Designing a minibinder for shikimate kinase

The target is shikimate kinase from a Gammaproteobacteria bacterium.

Target sequence: MSVANNICLVGPMGAGKSTIGKKLATRLGMAFIDCDDEIEARTGTTISVIFDIEGETGFRDREEKILTELLDLSDSIIATGGGCVTRENNRALLHSANTVIYLSTDVQEQLKRTSKSRHRPLLDTPDRESRLVEMANIRDPLYAEVATITIHSQGRKATTVVQEIIDQLDHENANR

Starting binder: SPDEEKVERIMRFMDEMGLSPEQVDKIAAKLREYLATGSEEALRQAKRLLFDFYSGDSEAAIFVWDFIKEVLQ

The predicted pose of the binder on its target:
């Protein structure tokens, strides 16, 4: 078991990074930090205002800055935003982290986890599904590139996923 | 109309992405104002509402906003 290590969680929206990250932090006696929450706390403003004034580019700049600063901490579980991996500098920062856990889930599970009930009419515009597929095609290789450990979370309870992460961490430490 | 078809498509997407009917209606009202008048302030207000409704989930807000921008073009 690595003492004084950071653990970063990466993966698409709907992968359970916050839920799993909080439970993992509790099990390991570590702090839990969400990058979005930390951006707001340190800037003293909302991401809404950041986007209004600086656009997406400004938000991604702040996302990069916060990741840099958080990786200087010890004993922290850091949940990153799903788009964090799209910047080359962020991938380099993640590569320097002790452990990066990719919470992998497929588009069909994302649809379920981010979906409302199907009471809306079936229409001829599958906009959400096609956009999730397009995003996964771009981002899934990037998550895999930075990952130390890949955990398939689709359809599984958070407690089961957390136990698997712990087992993998113990396995990695035993092989050092 | 073409403008109302755009708004209806956006409303459907926002509902599928978990916004309540009240939240969808508030954003749609601003988008209709933008389309009718060209008001950039109305568009900015729609964006602000969207990001506020997804507080703590910036990727969901970005994902939805990117779709809105594409439809409005």
């Amino acid at each position: 078991m690595s003492v004084a290590n950071n653990i970063c969680l990466v993966g698409p929206m709907g992968a359970g990074k916050s839920t799993i990250g909080k439970k993992l932090a509790t099990r390991l006696g570590m702090a839990f930090i969400d990058c979005d929450d930390e951006i707001e706390a340190r800037t003293g403003t909302t991401i809404s205002v950041i986007f209004d004034i600086e656009g997406e580019t400004g938000f991604r700049d702040r996302e990069e800055k916060i990741l840099t600063e958080l990786l200087d901490l010890s004993d922290s579980i850091i949940a990153t935003g799903g788009g964090c991996v799209t910047r080359e500098n962020n991938r380099a920062l993640l590569h320097s982290a002790n452990t990066v856990i990719y919470l992998s889930t497929d588009v069909q599970e994302q649809l379920k986890r981010t979906s409302k009930s199907r009471h809306r009419p079936l229409l001829d515009t599958p906009d959400r599904e096609s956009r999730l597929v397009e995003m996964a095609n771009i981002r899934d290789p990037l998550y895999a590139e930075v990952a130390t450990i890949t955990i398939h979370s689709q359809g599984r309870k958070a407690t089961t996923v957390v136990q698997e992460i712990i087992d993998q961490l113990d396995h990695e430490n035993a092989n050092r | 109309s073409p403008d109302e078809e755009k708004v209806e498509r956006i409303m459907r997407f926002m509902d599928e992405m978990g916004l309540s009917p009240e939240q969808v209606d508030k954003i749609a009202a601003k988008l209709r104002e933008y389309l009718a008048t060209g008001s950039e302030e109305a568009l900015r207000q729609a964006k602000r509402l969207l990001f506020d409704f997804y507080s703590g989930d910036s990727e969901a807000a970005i994902f939805v906003w990117d779709f809105i921008k594409e439809v409005l073009q």

Every structure and outcome here is a computed prediction, and none has been tested at the bench.

1. Should the binder carry D57N+E59G, its predicted affinity falls. Binder E59, on helix 4, forms salt bridges with target R60 and R139, lies against G81 and G82, and hydrogen bonds to the backbone of G83. Glycine gives all that up and only grazes target M13. In the binder's loop, position 57 brushes target D36 before and after. Glycine may also loosen the helix, but the two substitutions cannot be judged separately. The starting binder remains the reference, the best design so far.

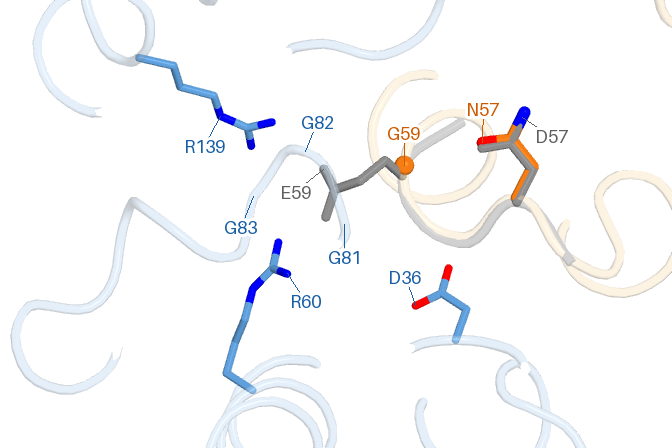
D57N+E59G near target D36, R60, G81 to G83 and R139, with old side chains in gray, new ones in orange and target residues in blue. These views use one predicted model apiece and draw its polar contacts as dashes; the description keeps to bonds found in a majority of the models.

2. For R44I, the predicted change in binding is essentially none. Binder R44, on helix 3, rests against target D52 and pairs with its charge, whereas isoleucine makes no lasting contact. Elsewhere, binder K47 leaves target F51 and binder E16 settles against target R128. The salt bridge seems dispensable, perhaps because binder R48 also pairs with D52. The reference keeps R44.

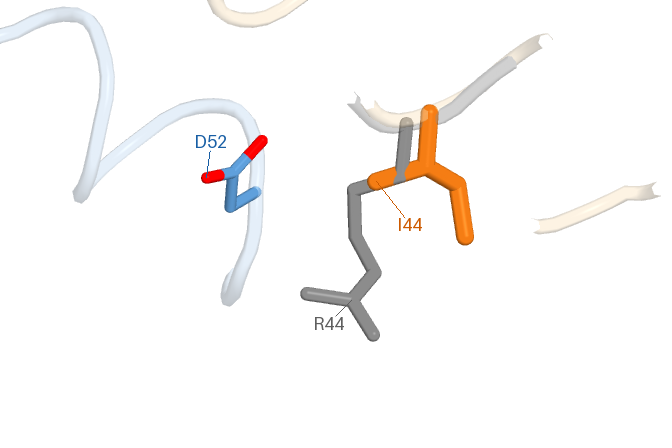
R44I beside target D52.

3. The K47R variant is predicted to bind more strongly than the reference. Lysine at this helix 3 position lies against target F51. Arginine keeps that contact and adds a salt bridge to target D52, although the binder's own D52 loses a hydrogen bond to target S48. The longer side chain and its broad charged tip probably let it serve both the ring and the acid. K47R joins the reference.

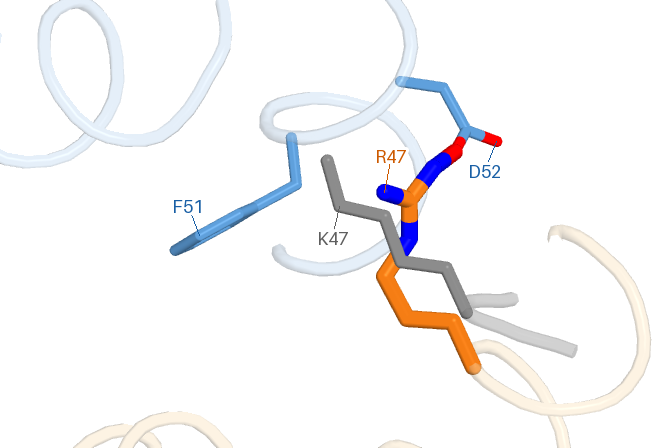
K47R with target F51 and D52.

4. With E59A, affinity is expected to hold about steady. Alanine loses the salt bridges to target R60 and R139 and the hydrogen bond to G83, and only skims M13, D36 and G82. Binder F13 also slips off target R131. One reading is that glutamate's gains are offset by the cost of fitting it in close to the like-charged target E63. The result also suggests that lost salt bridges alone do not explain design 1. E59 stays.

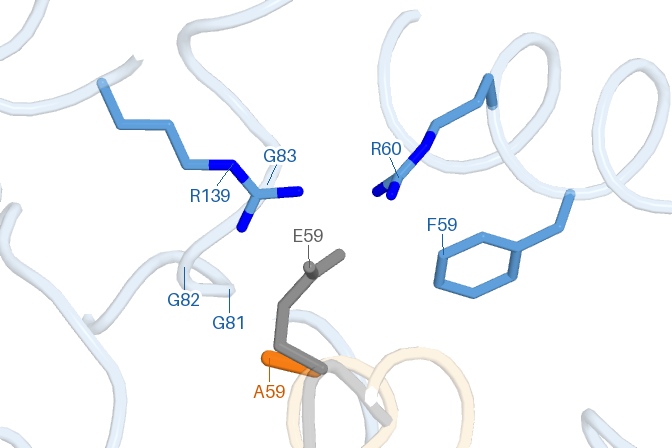
E59A among target F59, R60, G81 to G83 and R139.

5. R48I moves predicted binding upward. Binder R48 forms a salt bridge with target D52, while isoleucine only grazes target S48, and binder R44 no longer nestles against D52. These contacts do not explain the gain. Possibly, with binder R44 and R47 already at the same acid, another arginine crowds helix 3 with positive charge. R48I is carried forward alongside K47R.

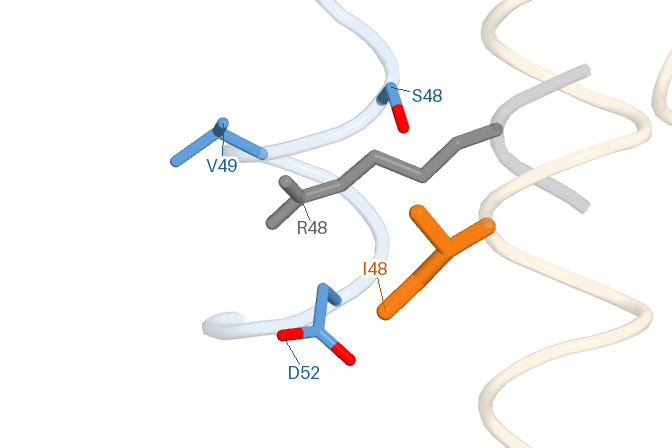
R48I near target S48, V49 and D52.

6. The I62Y+F63E variant is predicted to bind far more weakly than the reference, and it cannot be placed reliably on the target. Both positions are on helix 4. In the reference, I62 sits against target F51 and F59, and F63 fits among target M13, R131, L132 and M135. Tyrosine adds bulk and a hydroxyl, while glutamate brings a charge to largely oily surroundings. Either could be responsible, and neither is kept.

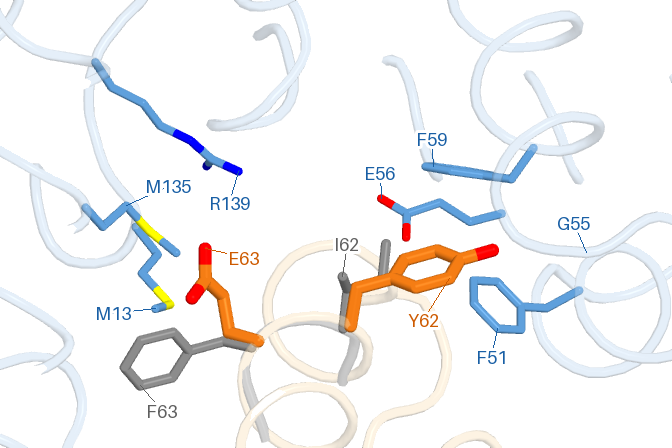
I62Y+F63E laid onto the earlier design's pose, with target M13, F51, F59 and M135 among the residues drawn.

7. Should the binder carry R9E+E59Y, its computed affinity drops sharply, and no trustworthy binding mode emerges. Binder R9, on helix 1, lies along target D127 and forms a salt bridge with it, so glutamate would set acid against acid. At position 59, a large ring would have to fit where glutamate meets target G81 to G83. Both are plausible problems, and this design does not separate them. The reference is unchanged.

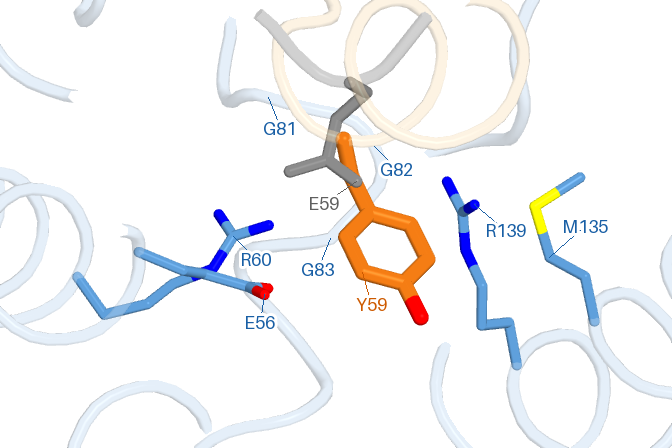
E59Y with target R60, G81 to G83, M135 and R139.

8. For R9K, the predicted direction is downward. Lysine preserves the salt bridge to target D127 but loses the close fit that arginine has against that residue. Positive charge alone is apparently not enough. Arginine's flat guanidinium group can offer a carboxylate paired hydrogen bonds, which may be the advantage. R9 stays.

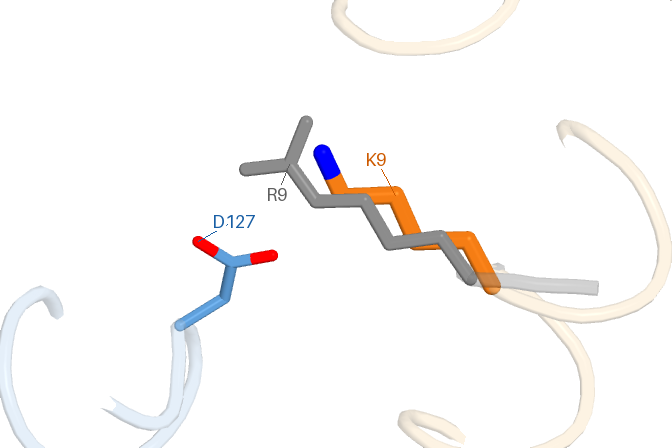
R9K beside target D127.

9. The E59M variant is expected to bind less strongly than the reference. Methionine lies against target P12, M13 and G82, giving up the salt bridges to R60 and R139 and the hydrogen bond to G83. Binder D57 also ends up near the like-charged target D36. Since alanine loses the same polar contacts at no clear cost, the likelier trouble is a long, nonpolar side chain in a tight, polar site. It is not adopted.

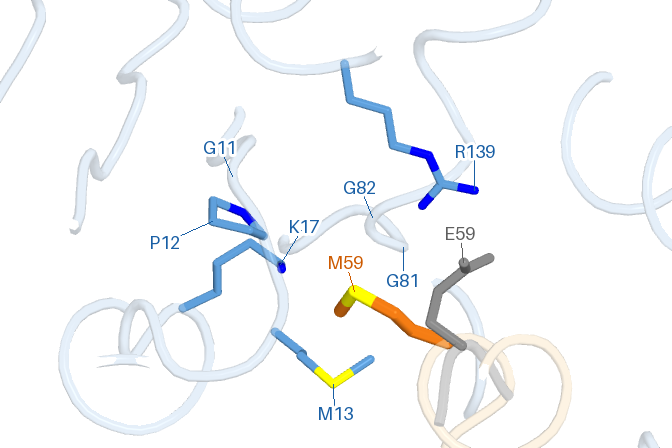
E59M with target P12, M13, G81, G82 and R139.

10. With S55R, predicted affinity stays about where it is. This serine sits in a binder loop and has no persistent contact with the target. Arginine reaches just far enough to brush target E40 and T46, without forming a salt bridge, so it probably remains mostly in solvent. Binder R9 also loses its close fit against target D127, which suggests that this loss is not the whole explanation for R9K. The reference keeps S55.

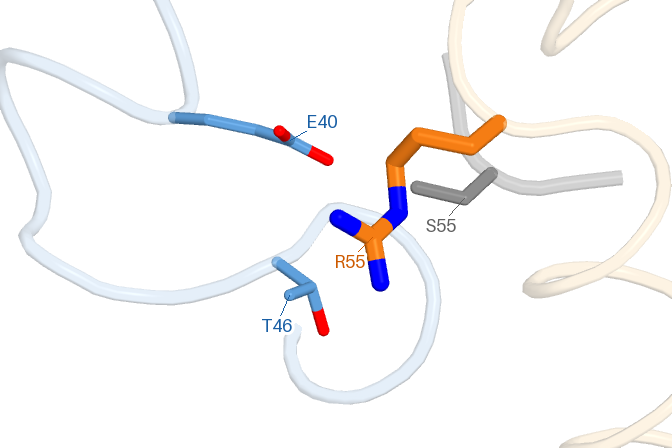
S55R near target E40 and T46.

11. For D15N, the computed effect on binding is negligible. In the reference, binder D15 on helix 1 forms a salt bridge with target R118. Neutral asparagine has no regular partner, while binder E59 gains contact with target G83. An exposed charge pair often adds little, since water serves both partners well, and that may be the case here. D15 is retained.

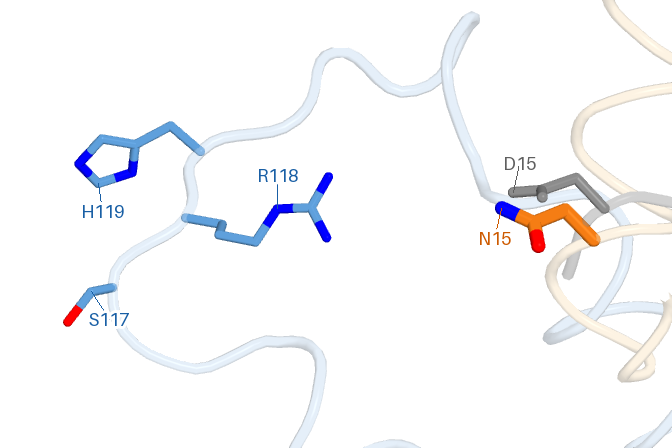
D15N near target S117, R118 and H119.

12. The E59D+E70D variant is predicted to bind more strongly than the reference. Both helix 4 acids become shorter. D59 keeps the contact with target G82, the hydrogen bond to the G83 backbone and the salt bridge to R139. It lets go of R60 and G81, and is no longer close to the like-charged E63. D70 pairs with target R131 just as E70 does, and binder R44 settles back against target D52. Relief of repulsion at position 59 is a reasonable guess, but neither substitution is tested alone. Both enter the reference.

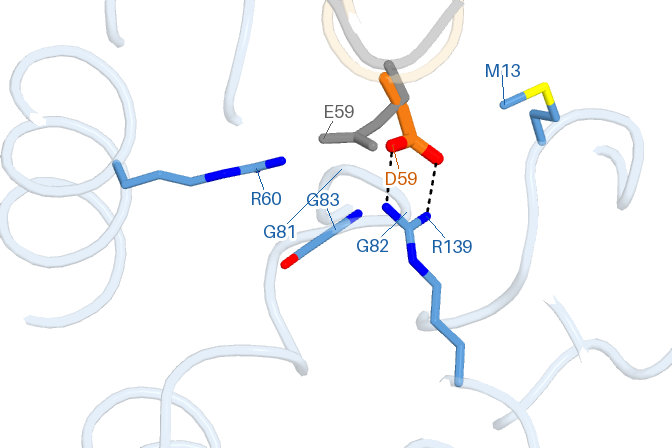
E59D with target M13, R60, G81 to G83 and R139.

13. Should the binder carry R47L+F63R, its expected affinity falls steeply, and its position on the target becomes uncertain. Leucine cannot reproduce the salt bridge from binder R47 to target D52. Arginine at 63 would bring a charge into the patch formed by target M13, L132 and M135, next to the positive R131. As in design 6, a charge at 63 accompanies a large predicted loss, but each time another substitution comes with it. The reference stands.

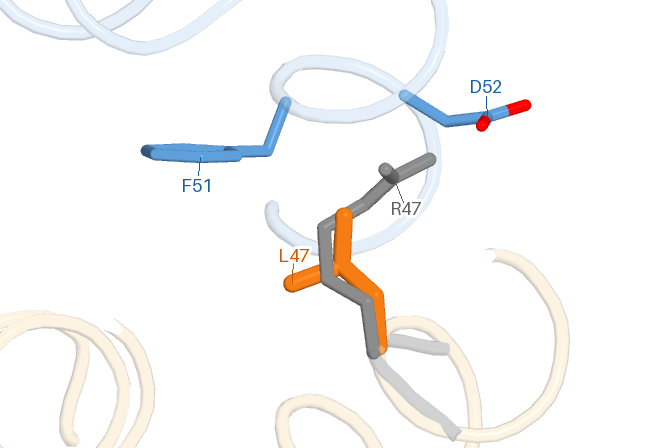
R47L laid onto the earlier design's pose, beside target F51 and D52.

14. F67H sends predicted binding downward. Binder F67, on helix 4, rests against target D127 and R131. Histidine keeps both contacts and adds a hydrogen bond to D127, so the contacts alone would suggest an improvement. Perhaps the new bond does not repay the cost of taking a polar ring out of water. F67 stays.

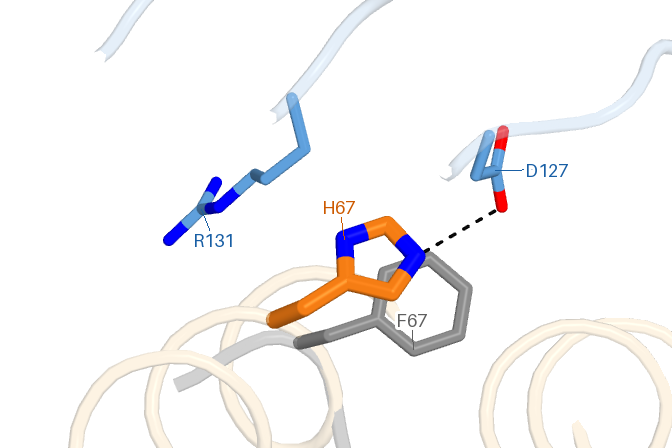
F67H with target D127 and R131.

15. The F63L variant is predicted to bind about as strongly as the reference. Leucine still meets target M13 and M135 but no longer reaches R131 or L132. Binder D59 and A60 close in on target M13, while binder R47 loses contact with target F51. Position 63 appears to accept a smaller side chain that is still hydrophobic, with its neighbors perhaps making up the difference. With no clear gain, F63 is kept.

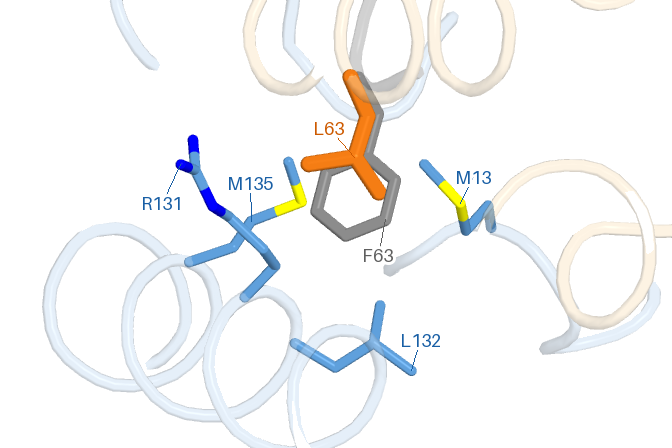
F63L among target M13, R131, L132 and M135.

16. With F67Y, predicted affinity falls. Like histidine, tyrosine stays against target D127 and R131 and adds a hydrogen bond to D127. Since it keeps the full ring of phenylalanine, small size cannot account for both results. The shared feature is a polar group, which may be costly to bury or may disturb the pairing of target D127 with binder R9. The reference again keeps F67.

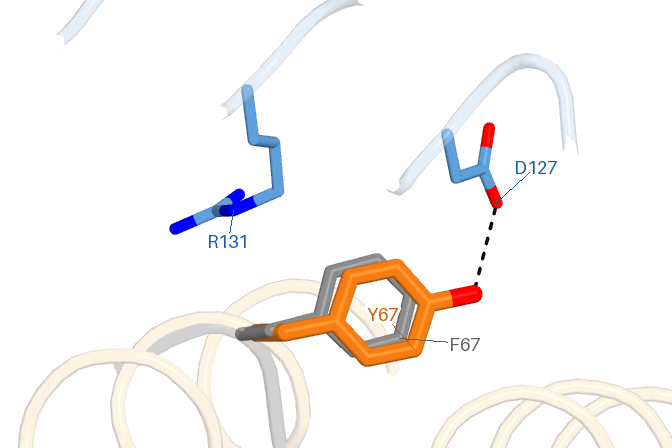
F67Y with target D127 and R131.

17. For R9Y, the predicted direction is steeply downward. Tyrosine loses both the salt bridge and the close contact with target D127, and only skims T125. Binder R47 also comes away from target F51, though that happens with F63L at no clear cost. Together with R9K, this suggests that position 9 depends on its charge pairing with D127, and that arginine supplies it better than lysine. R9 remains.

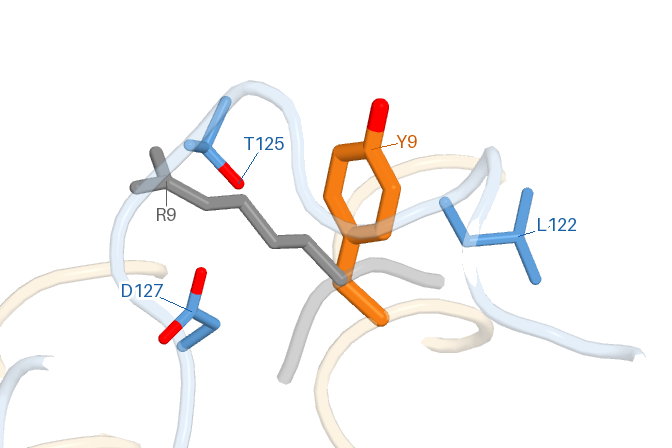
R9Y near target L122, T125 and D127.

18. The R12K variant is expected to bind about as strongly as the reference. Binder R12, on helix 1, only grazes target L123, and lysine makes no consistent contact. The same swap that is costly at position 9 makes little difference here, presumably because this arginine has no real partner to lose. It is not carried forward.

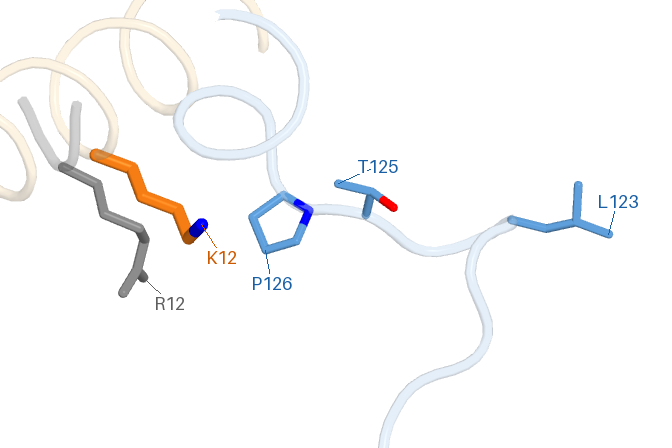
R12K near target L123, T125 and P126.

The best binder overall is design 12, which carries K47R+R48I+E59D+E70D. It is predicted to bind far more strongly than the starting binder, and its interface is modelled with confidence.

Final binder: SPDEEKVERIMRFMDEMGLSPEQVDKIAAKLREYLATGSEEALRQARILLFDFYSGDSDAAIFVWDFIKDVLQ

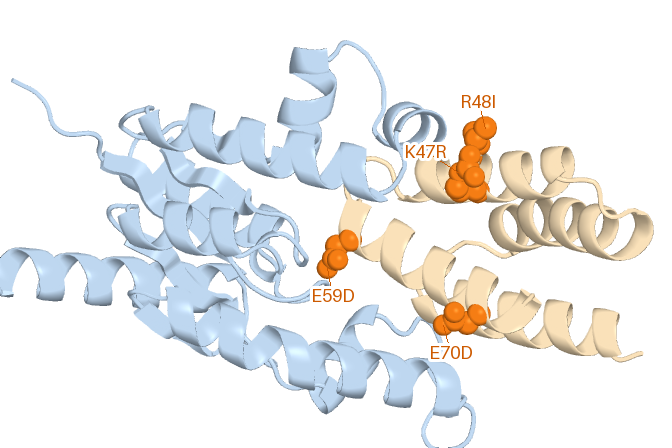
The whole final complex, with the target in pale blue, the binder in pale orange and the side chains that differ from the start as orange spheres.

So what does this target want? Around target D127, R128 and R131, the predictions favor arginine at binder position 9 and phenylalanine at 67. Lysine or tyrosine at 9 lowers predicted affinity, as does a polar ring at 67, even one that adds a hydrogen bond. Binder F13, E16, M17 and D70 complete this part of the modelled interface, though only position 70 is varied.

Along helix 4, the predictions favor hydrophobic side chains at 62 and 63, facing target F51 and F59 on one side and M13 and M135 on the other. Phenylalanine or leucine serves at 63, while charge there looks risky on the evidence of paired substitutions. Position 59, facing target G82, G83 and R139, does best with aspartate, in combination with D70. Glutamate and alanine are tolerated, methionine is disfavored, and glycine and tyrosine appear only in pairs predicted to bind worse. Next door, binder S58 hydrogen bonds to target D36 but is never varied.

On helix 3, the predictions favor arginine at 47, reaching target F51 and D52, and isoleucine over arginine at 48. The binder's own F51, also untested, rests against target I47, S48 and F51. The substitutions at binder positions 12, 15, 44 and 55 make little difference. Above all, the predictions warn against valuing a salt bridge or hydrogen bond just because it appears: against this target, its worth depends on where it sits and which side chain makes it.